Designing a minibinder for a ribonuclease P protein component

Target, the ribonuclease P protein component from an Armatimonadota bacterium: MLPKPNRLARRRDFAAVYGRKKSWANPLLVLHVRWYAKESADAETRRFGFSVSKKVGKAHDRNGVKRRLRELCRLVGNPSDTEAWRQGFDAVFVARSESVRSTYAELENAARELGRRAGVLRATDTASGVSDKSGKETETGS

Starting design: QGVSRSEALELTRAVADFLAFILPEGPYEDAKRFAEEAMKLYEEYGGGEVTEEEFKEILRAVAKEILKEYFDDDEEVEFLADFMVNQ

This is the structural model for those sequences.
Amino acid sequence: MLPKPNRLARRRDFAAVYGRKKSWANPLLVLHVRWYAKESADAETRRFGFSVSKKVGKAHDRNGVKRRLRELCRLVGNPSDTEAWRQGFDAVFVARSESVRSTYAELENAARELGRRAGVLRATDTASGVSDKSGKETETGS
Amino acid sequence: QGVSRSEALELTRAVADFLAFILPEGPYEDAKRFAEEAMKLYEEYGGGEVTEEEFKEILRAVAKEILKEYFDDDEEVEFLADFMVNQ
């Protein structure tokens, strides 16, 4: 679960994100982003909101998708993770109808893909060290 | 006092563009449906005799009907409809 300081709660905050008109989509999700002002005192935080289309299914199915989205957003950036969320933004994930049939891994990959495209997901120091070394060490040939 | 047809089209287009931006499924079909219904009601209510306030109420009502197909929360639907009409 996302901590309360990291969740969008007010409807006007959702509308402010939508009003920025910056979004990215794939078959499972749409991601809307609003960056905070450069001088904002809140540049060291971020908040996520979640909306699920009625076409996903009944309330139980929609709550299940919403819960999985909250969980994956909370877990990104653990110490061993190769990626982490940046700071200084509000974002809304909107789940599309195909998300009800997705696995957790598929939903996570979809969320990370949009996070990269939107510029709100970054590679960590773990990713830099591991990925570069692994790739270069296998090129031993002449 | 009334809104001309071209002014009504301009207002309608702005709301339709925002709808197409926020709807997660089939957004262009729904935005087209919105625009067609809004302008139909404009003509039915007297066209150029419709005031801007009256036309904004038409836009809000039609937008709410479409938003309710996607969102359960009536308060969210009301807020979004007001937001896009007053943008």

All structures and outcomes here are computed predictions, and none comes from an assay.

1. What happens with F18Q in the binder's first helix and A61E in its third? Prediction: The candidate comes out behind. Phe18 originally rests against the target's Tyr18, Gly19 and Lys21, while Ala61 has no steady partner. With both swaps, the model cannot place the binder reliably.

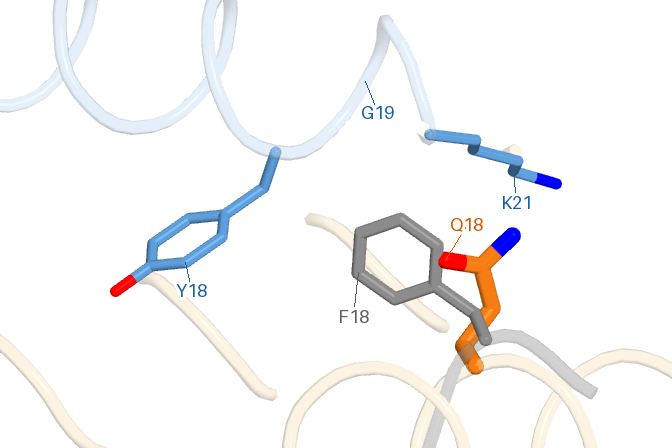
F18Q near the target's Tyr18, Gly19 and Lys21, with the old side chain gray, the new one orange and target residues blue. Only one of the repeated predictions is pictured each time, with dashes for its possible hydrogen bonds; the text goes by what most predictions agree on, which may be fewer bonds.

2. How does F18Q fare alone? Prediction: It is disfavored by the calculation. The binding position is again uncertain, so this swap suffices for a loss. Polar glutamine probably cannot replace a flat, hydrophobic ring against the target's Tyr18 and Gly19.

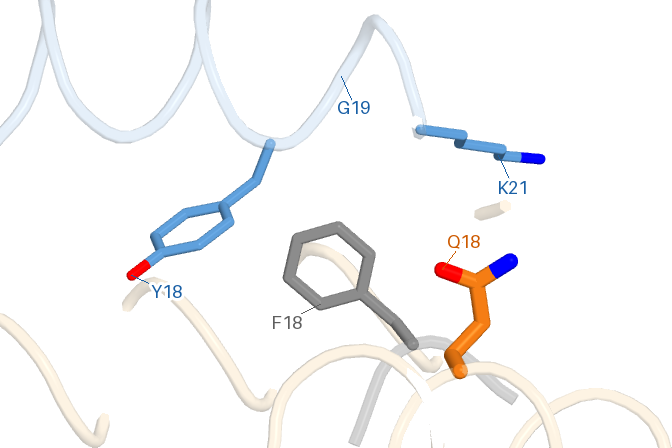
F18Q beside the target's Tyr18, Gly19 and Lys21.

3. What about E76M and F79M in the fourth helix? Prediction: The pair comes out ahead and becomes the running best. Glu76 only grazes the target's Arg11, whereas Met76 lies against Arg11 and Phe14, plausibly a better home for a nonpolar chain. Met79 keeps the phenylalanine's contacts with the target's Arg11, Arg12 and Ala15. The binder's Gln87 also gains a hydrogen bond to the target's Lys21. Neither swap can be credited alone.

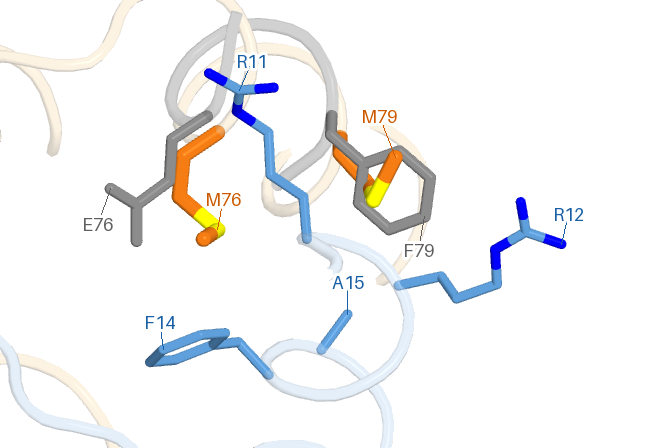
E76M and F79M with the target's Arg11, Arg12, Phe14 and Ala15.

4. How do E25K, in a loop, and E69W, in the third helix, affect binding? Prediction: They bring a large predicted loss. Glu25 sits against the target's Lys55 and Arg96 and hydrogen-bonds to Ser97, while Glu69 brushes Lys54 and Lys55. No reliable pose emerges after the swaps. Removing acids and adding a lysine beside these positive residues probably works against binding.

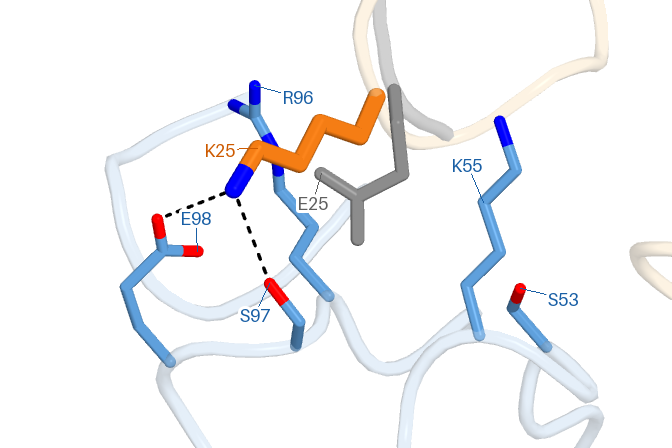
E25K near the target's Lys55, Arg96 and Ser97.

5. What follows from F18M and F21S in the first helix, with K68P in the third? Prediction: The candidate is far less likely to bind, by the model, and its placement is uncertain. It gives up the rings lying along the target's Tyr18 to Ser23. Proline may also distort the backbone where Lys68 hydrogen-bonds to the target's Lys54. The effects cannot be separated here.

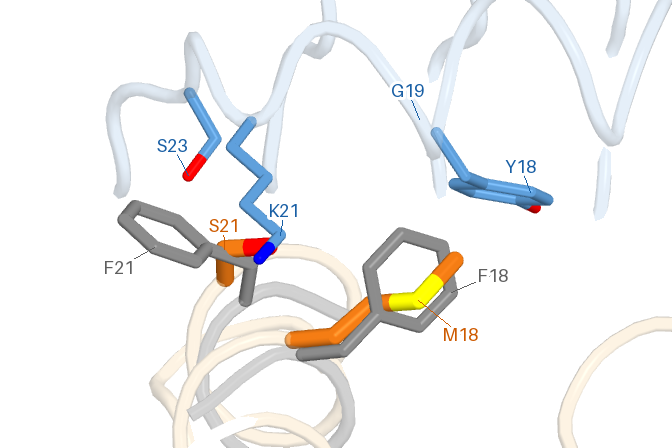
F18M and F21S, overlaid on the earlier design's pose, with the target's Tyr18, Gly19, Lys21 and Ser23.

6. What does M79L do in the fourth helix? Prediction: It is predicted to boost binding and joins the running best. Leucine keeps the target's Arg11 and Ala15 but no longer reaches Arg12. The shorter contact range does not explain the gain; perhaps the less flexible side chain settles more readily into place.

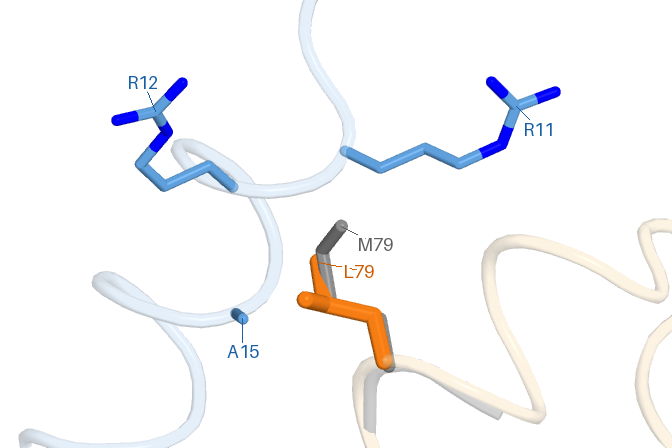
M79L beside the target's Arg11, Arg12 and Ala15.

7. How does F21S fare with F83L in the fourth helix? Prediction: The calculation favors this candidate, the new running best. Ser21 gives up the ring's contacts with the target's Lys22 and His32, stays against Lys21 and forms a backbone hydrogen bond to Ser23. Position 83 shifts from the target's Gly19 to Ala15. The binder's Ile22 now reaches the target's His32, and Met76 reaches Ala15 and Tyr18. Together, the smaller side chains may let both helices sit closer.

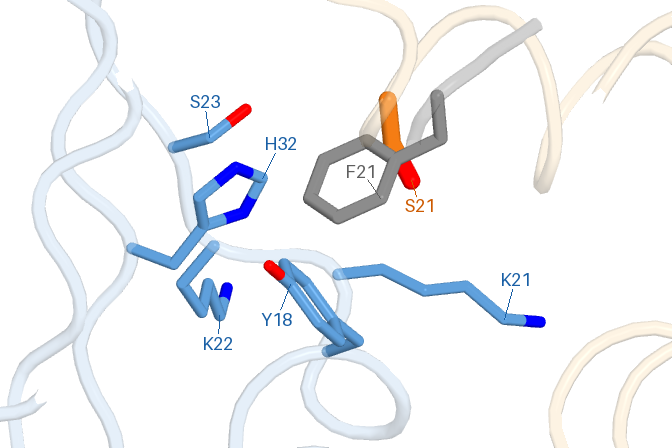
F21S with the target's Tyr18, Lys21, Lys22, Ser23 and His32.

8. What does F18Q do in this running best? Prediction: It comes out far behind. Gln18 touches the target's Lys21 but loses Tyr18 and Gly19. The binder's Ile22 also leaves the target's His32, and Gln87 loses its hydrogen bond, suggesting that the ring steadies the surrounding interface.

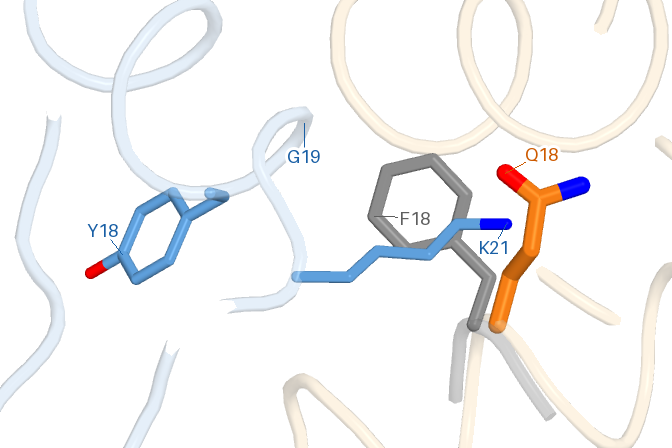
F18Q next to the target's Tyr18, Gly19 and Lys21.

9. What about Y28A in the second helix, D72E in a loop, and L79M? Prediction: The candidate is about level, so the running best stays. Position 28 has no steady target contact. Glu72, like aspartate, lies against the target's Lys54 and forms a salt bridge with Arg62. Met79 regains the target's Arg12 without a net benefit, though the swaps could offset one another.

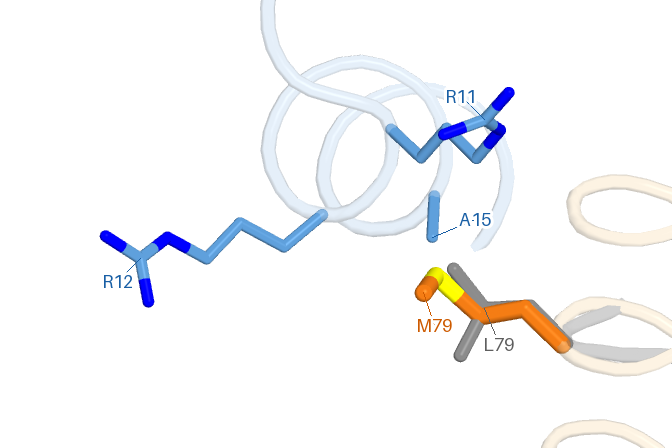
L79M with the target's Arg11, Arg12 and Ala15.

10. What happens when K68P accompanies L79M? Prediction: The pair is predicted to diminish binding sharply, and no dependable pose is found. Met79 was tolerated in earlier candidates, so proline is the likelier cause. It lacks an amide hydrogen and bends helices, which could disrupt position 68's backbone bond to the target's Lys54.

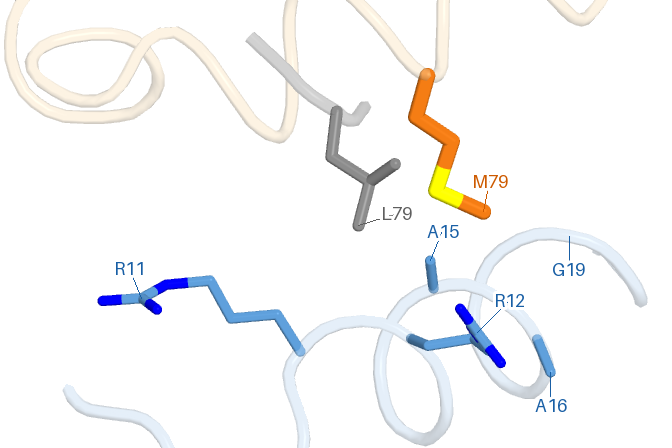
L79M, overlaid on the earlier design's pose, near the target's Arg11, Arg12 and Ala15.

11. How do F18M, S21E and L83F fare together? Prediction: The calculation strongly disfavors them. Met18 holds none of the ring's contacts, although Glu21 touches the target's Lys21 and hydrogen-bonds to Ser23. Phe83 moves back from the target's Ala15 to Gly19, and Ile22 and Met76 lose the contacts gained in candidate 7. That close fit appears undone, with no single swap isolated.

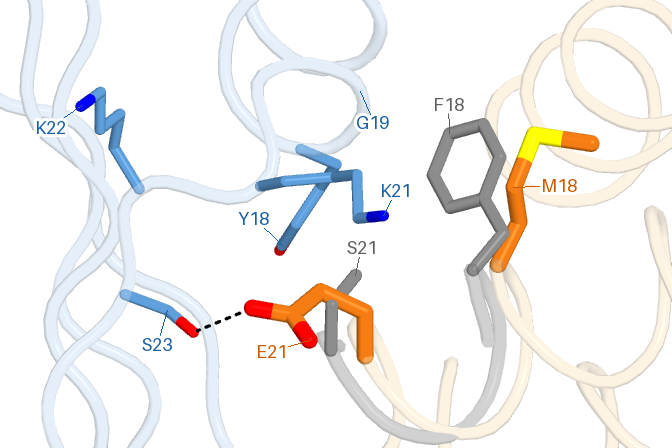
F18M and S21E with the target's Tyr18, Gly19, Lys21 and Ser23.

12. What about I22F in the first helix and D73E in a loop? Prediction: The result is a large predicted loss. Phe22 keeps the target's Tyr18 but loses His32, and the binder's Phe18 is parted from Tyr18, possibly through crowding. Glu73 retains the salt bridge to the target's Arg11 but not the packing, while Glu75 loses its own bridge there. New polar bonds to the target's Lys54 and Lys55 apparently do not compensate.

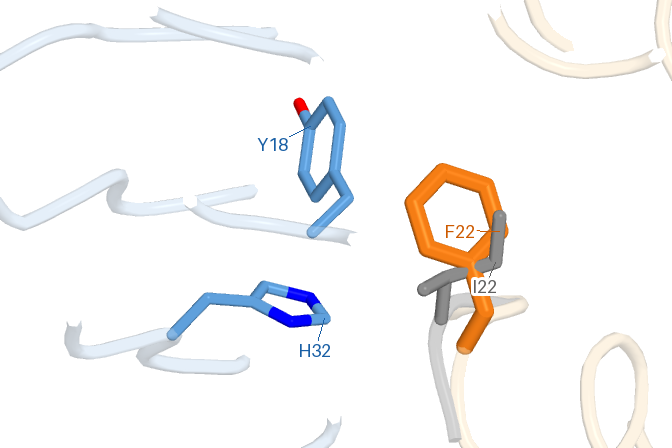
I22F beside the target's Tyr18 and His32.

13. What do D30T and K40R do in the second helix? Prediction: The calculation is essentially unchanged, and neither swap is kept. These positions have no steady contact with the target before or after, which is consistent with so little effect.

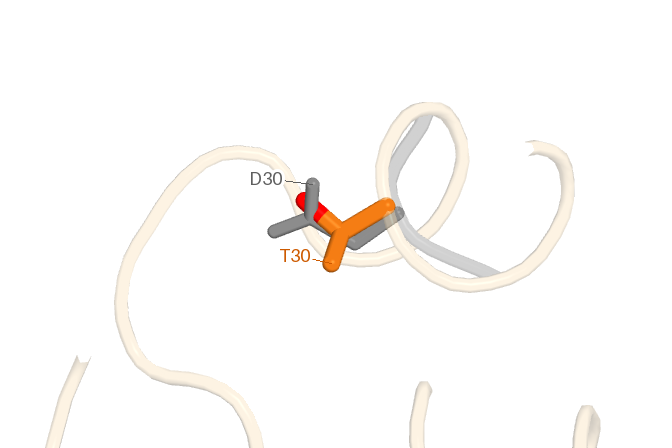
D30T, with no target residue close enough to be drawn.

14. How do Y28A and D72E fare with Y45R in the second helix? Prediction: This candidate comes out ahead and becomes the running best. Positions 28 and 45 make no steady target contact, and Glu72 preserves the contacts with the target's Lys54 and Arg62, so the interface does not explain the gain. Compared with candidate 9, this one both adds Arg45 and keeps Leu79, leaving the credit unresolved.

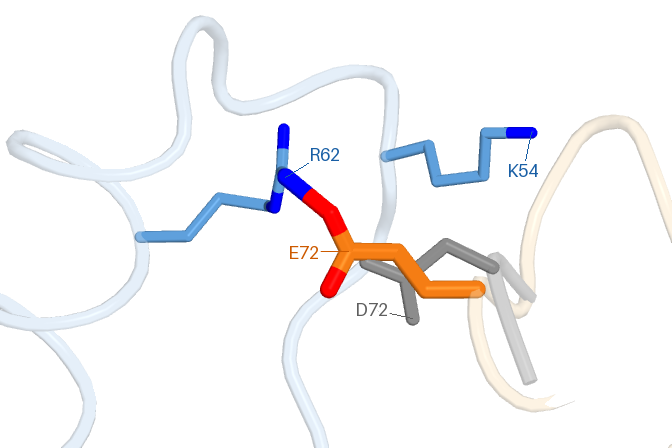
D72E with the target's Lys54 and Arg62.

15. What follows from L79F with the loop swaps F71M and Q87V? Prediction: Binding is much less likely, by the model. Phe79 keeps the target's Arg11 but loses Ala15, as do the binder's Met76 and Leu83, so its bulk may lift the helix. Met71 retains only a light touch on the target's Lys54, dropping Tyr18 and Ser51. Val87 cannot make glutamine's side-chain hydrogen bond, and the link to the target's Lys21 disappears. Any of these could contribute.

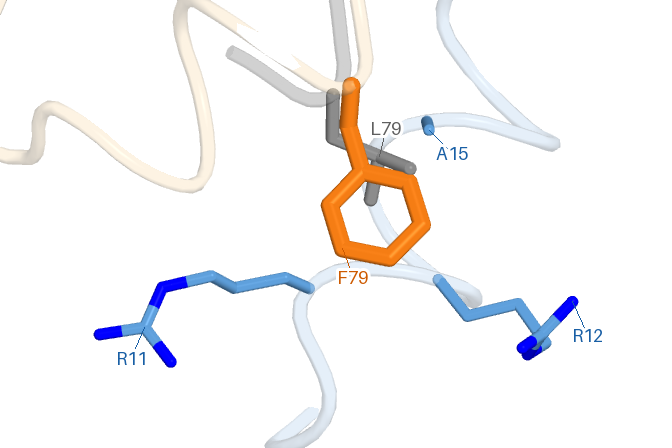
L79F near the target's Arg11, Arg12 and Ala15.

16. What does F71Y do alone? Prediction: It comes out behind. Both rings skim the target's Tyr18, Ser51 and Lys54, and the binder's Leu80 gains contact with the target's Ala15. These contacts do not explain the loss, though the added hydroxyl may lack a suitable partner.

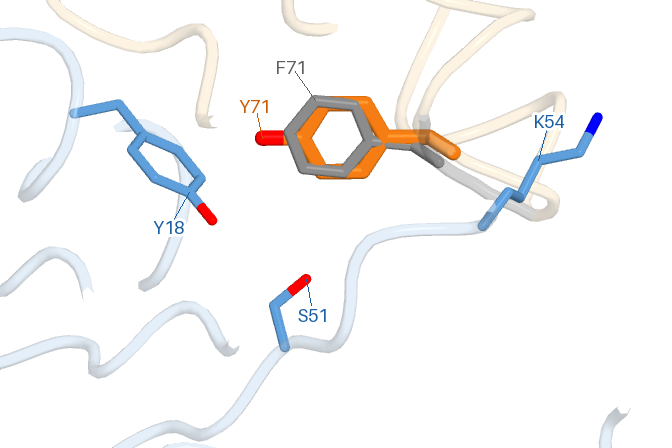
F71Y with the target's Tyr18, Ser51 and Lys54.

17. How does F18Q fare alongside L79M? Prediction: The candidate falls far behind. Gln18 hydrogen-bonds to the target's Lys21 but leaves Tyr18 and Gly19. Met79 reaches the target's Arg12, while Ile22 loses His32 and Met76 loses Ala15. As candidate 8 also suggests, a polar residue at position 18 seems a poor trade for the ring.

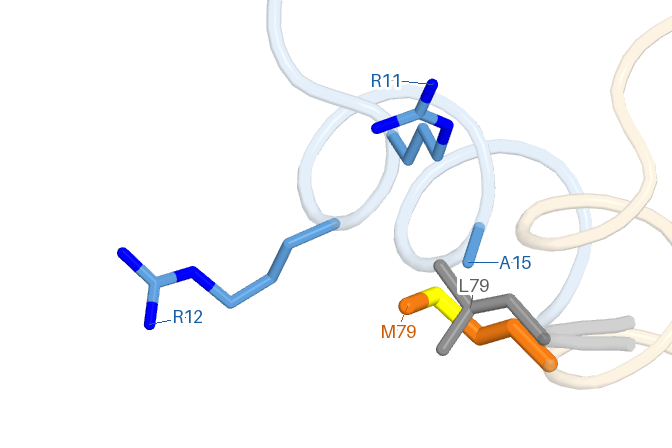
L79M next to the target's Arg11, Arg12 and Ala15.

18. What happens when F18Q is paired with E25Y? Prediction: The pair is strongly disfavored by the calculation. Gln18 holds only the target's Lys21, and Tyr25 loses the glutamate's contacts with Lys55, Arg96 and Ser97. The binder's Arg33 also comes near the target's like-charged Lys55, although Glu69 gains a salt bridge there. F18Q is costly alone, so the share due to E25Y is unclear.

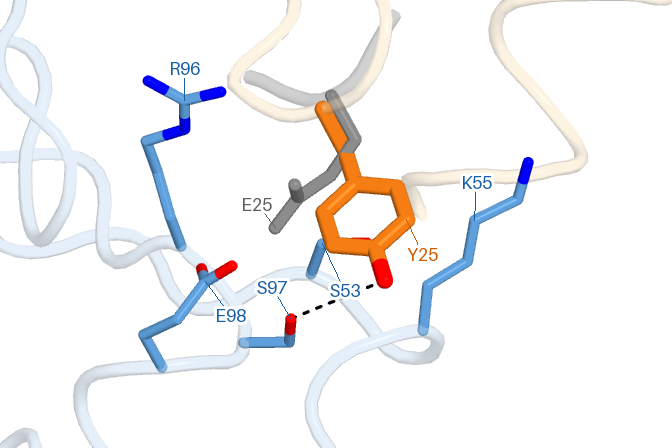
E25Y near the target's Lys55, Arg96 and Ser97.

19. What about F18Q with F71L? Prediction: The pair is predicted to diminish binding. Gln18 again touches only the target's Lys21, and Leu71 brushes Ser51 and Lys54 but not Tyr18. The binder's Ser21 loses its bond to the target's Ser23, and Pro24 and Glu25 leave Ser53 and Lys55, respectively. The missing ring at position 18 could account for the loss.

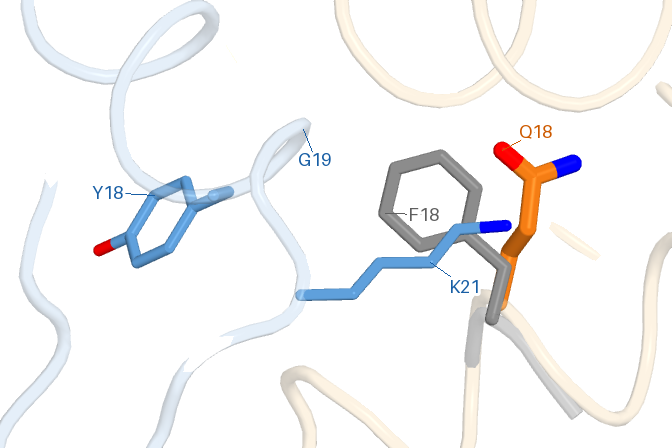
F18Q with the target's Tyr18, Gly19 and Lys21.

The overall best is candidate 14, carrying F21S, Y28A, Y45R, D72E, E76M, F79L and F83L. It comes out far ahead of the starting design in the prediction, with a confidently modelled interface.

Final design: QGVSRSEALELTRAVADFLASILPEGPAEDAKRFAEEAMKLYEERGGGEVTEEEFKEILRAVAKEILKEYFEDDEMVELLADLMVNQ

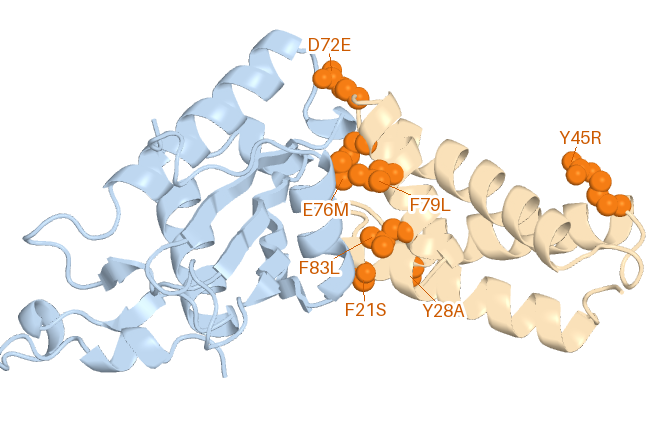
The whole final complex, with the target pale blue, the binder pale orange and side chains that differ from the start as orange spheres.

For this target, the predictions favor a hydrophobic center bordered by acids. The clearest preference is for the binder's Phe18, against the target's Tyr18, Gly19 and Lys21. Beside it, the favored design has a small Ser21 bonding through its backbone to the target's Ser23, and Ile22 against Tyr18 and His32. Nonpolar, nonaromatic side chains at Met76, Leu79, Leu80 and Leu83 cover the target's helix from Arg11 to Tyr18.

Around that center, the binder's Glu25 meets the target's Lys55, Arg96 and Ser97, an acid at position 72 pairs with Arg62, and Asp73 and Glu75 pair with Arg11. Backbone hydrogen bonds link the binder's Pro24 to the target's Arg96, and Lys68 and Tyr70 to Lys54, while Gln87 bonds to Lys21.

The calculations argue most directly against glutamine at binder position 18 and tyrosine at 71, and they prefer leucine to methionine at 79. On evidence from combined swaps only, they also discourage methionine at 18, proline at 68, losing the acid at 25, and bulky rings at 22, 79 or 83.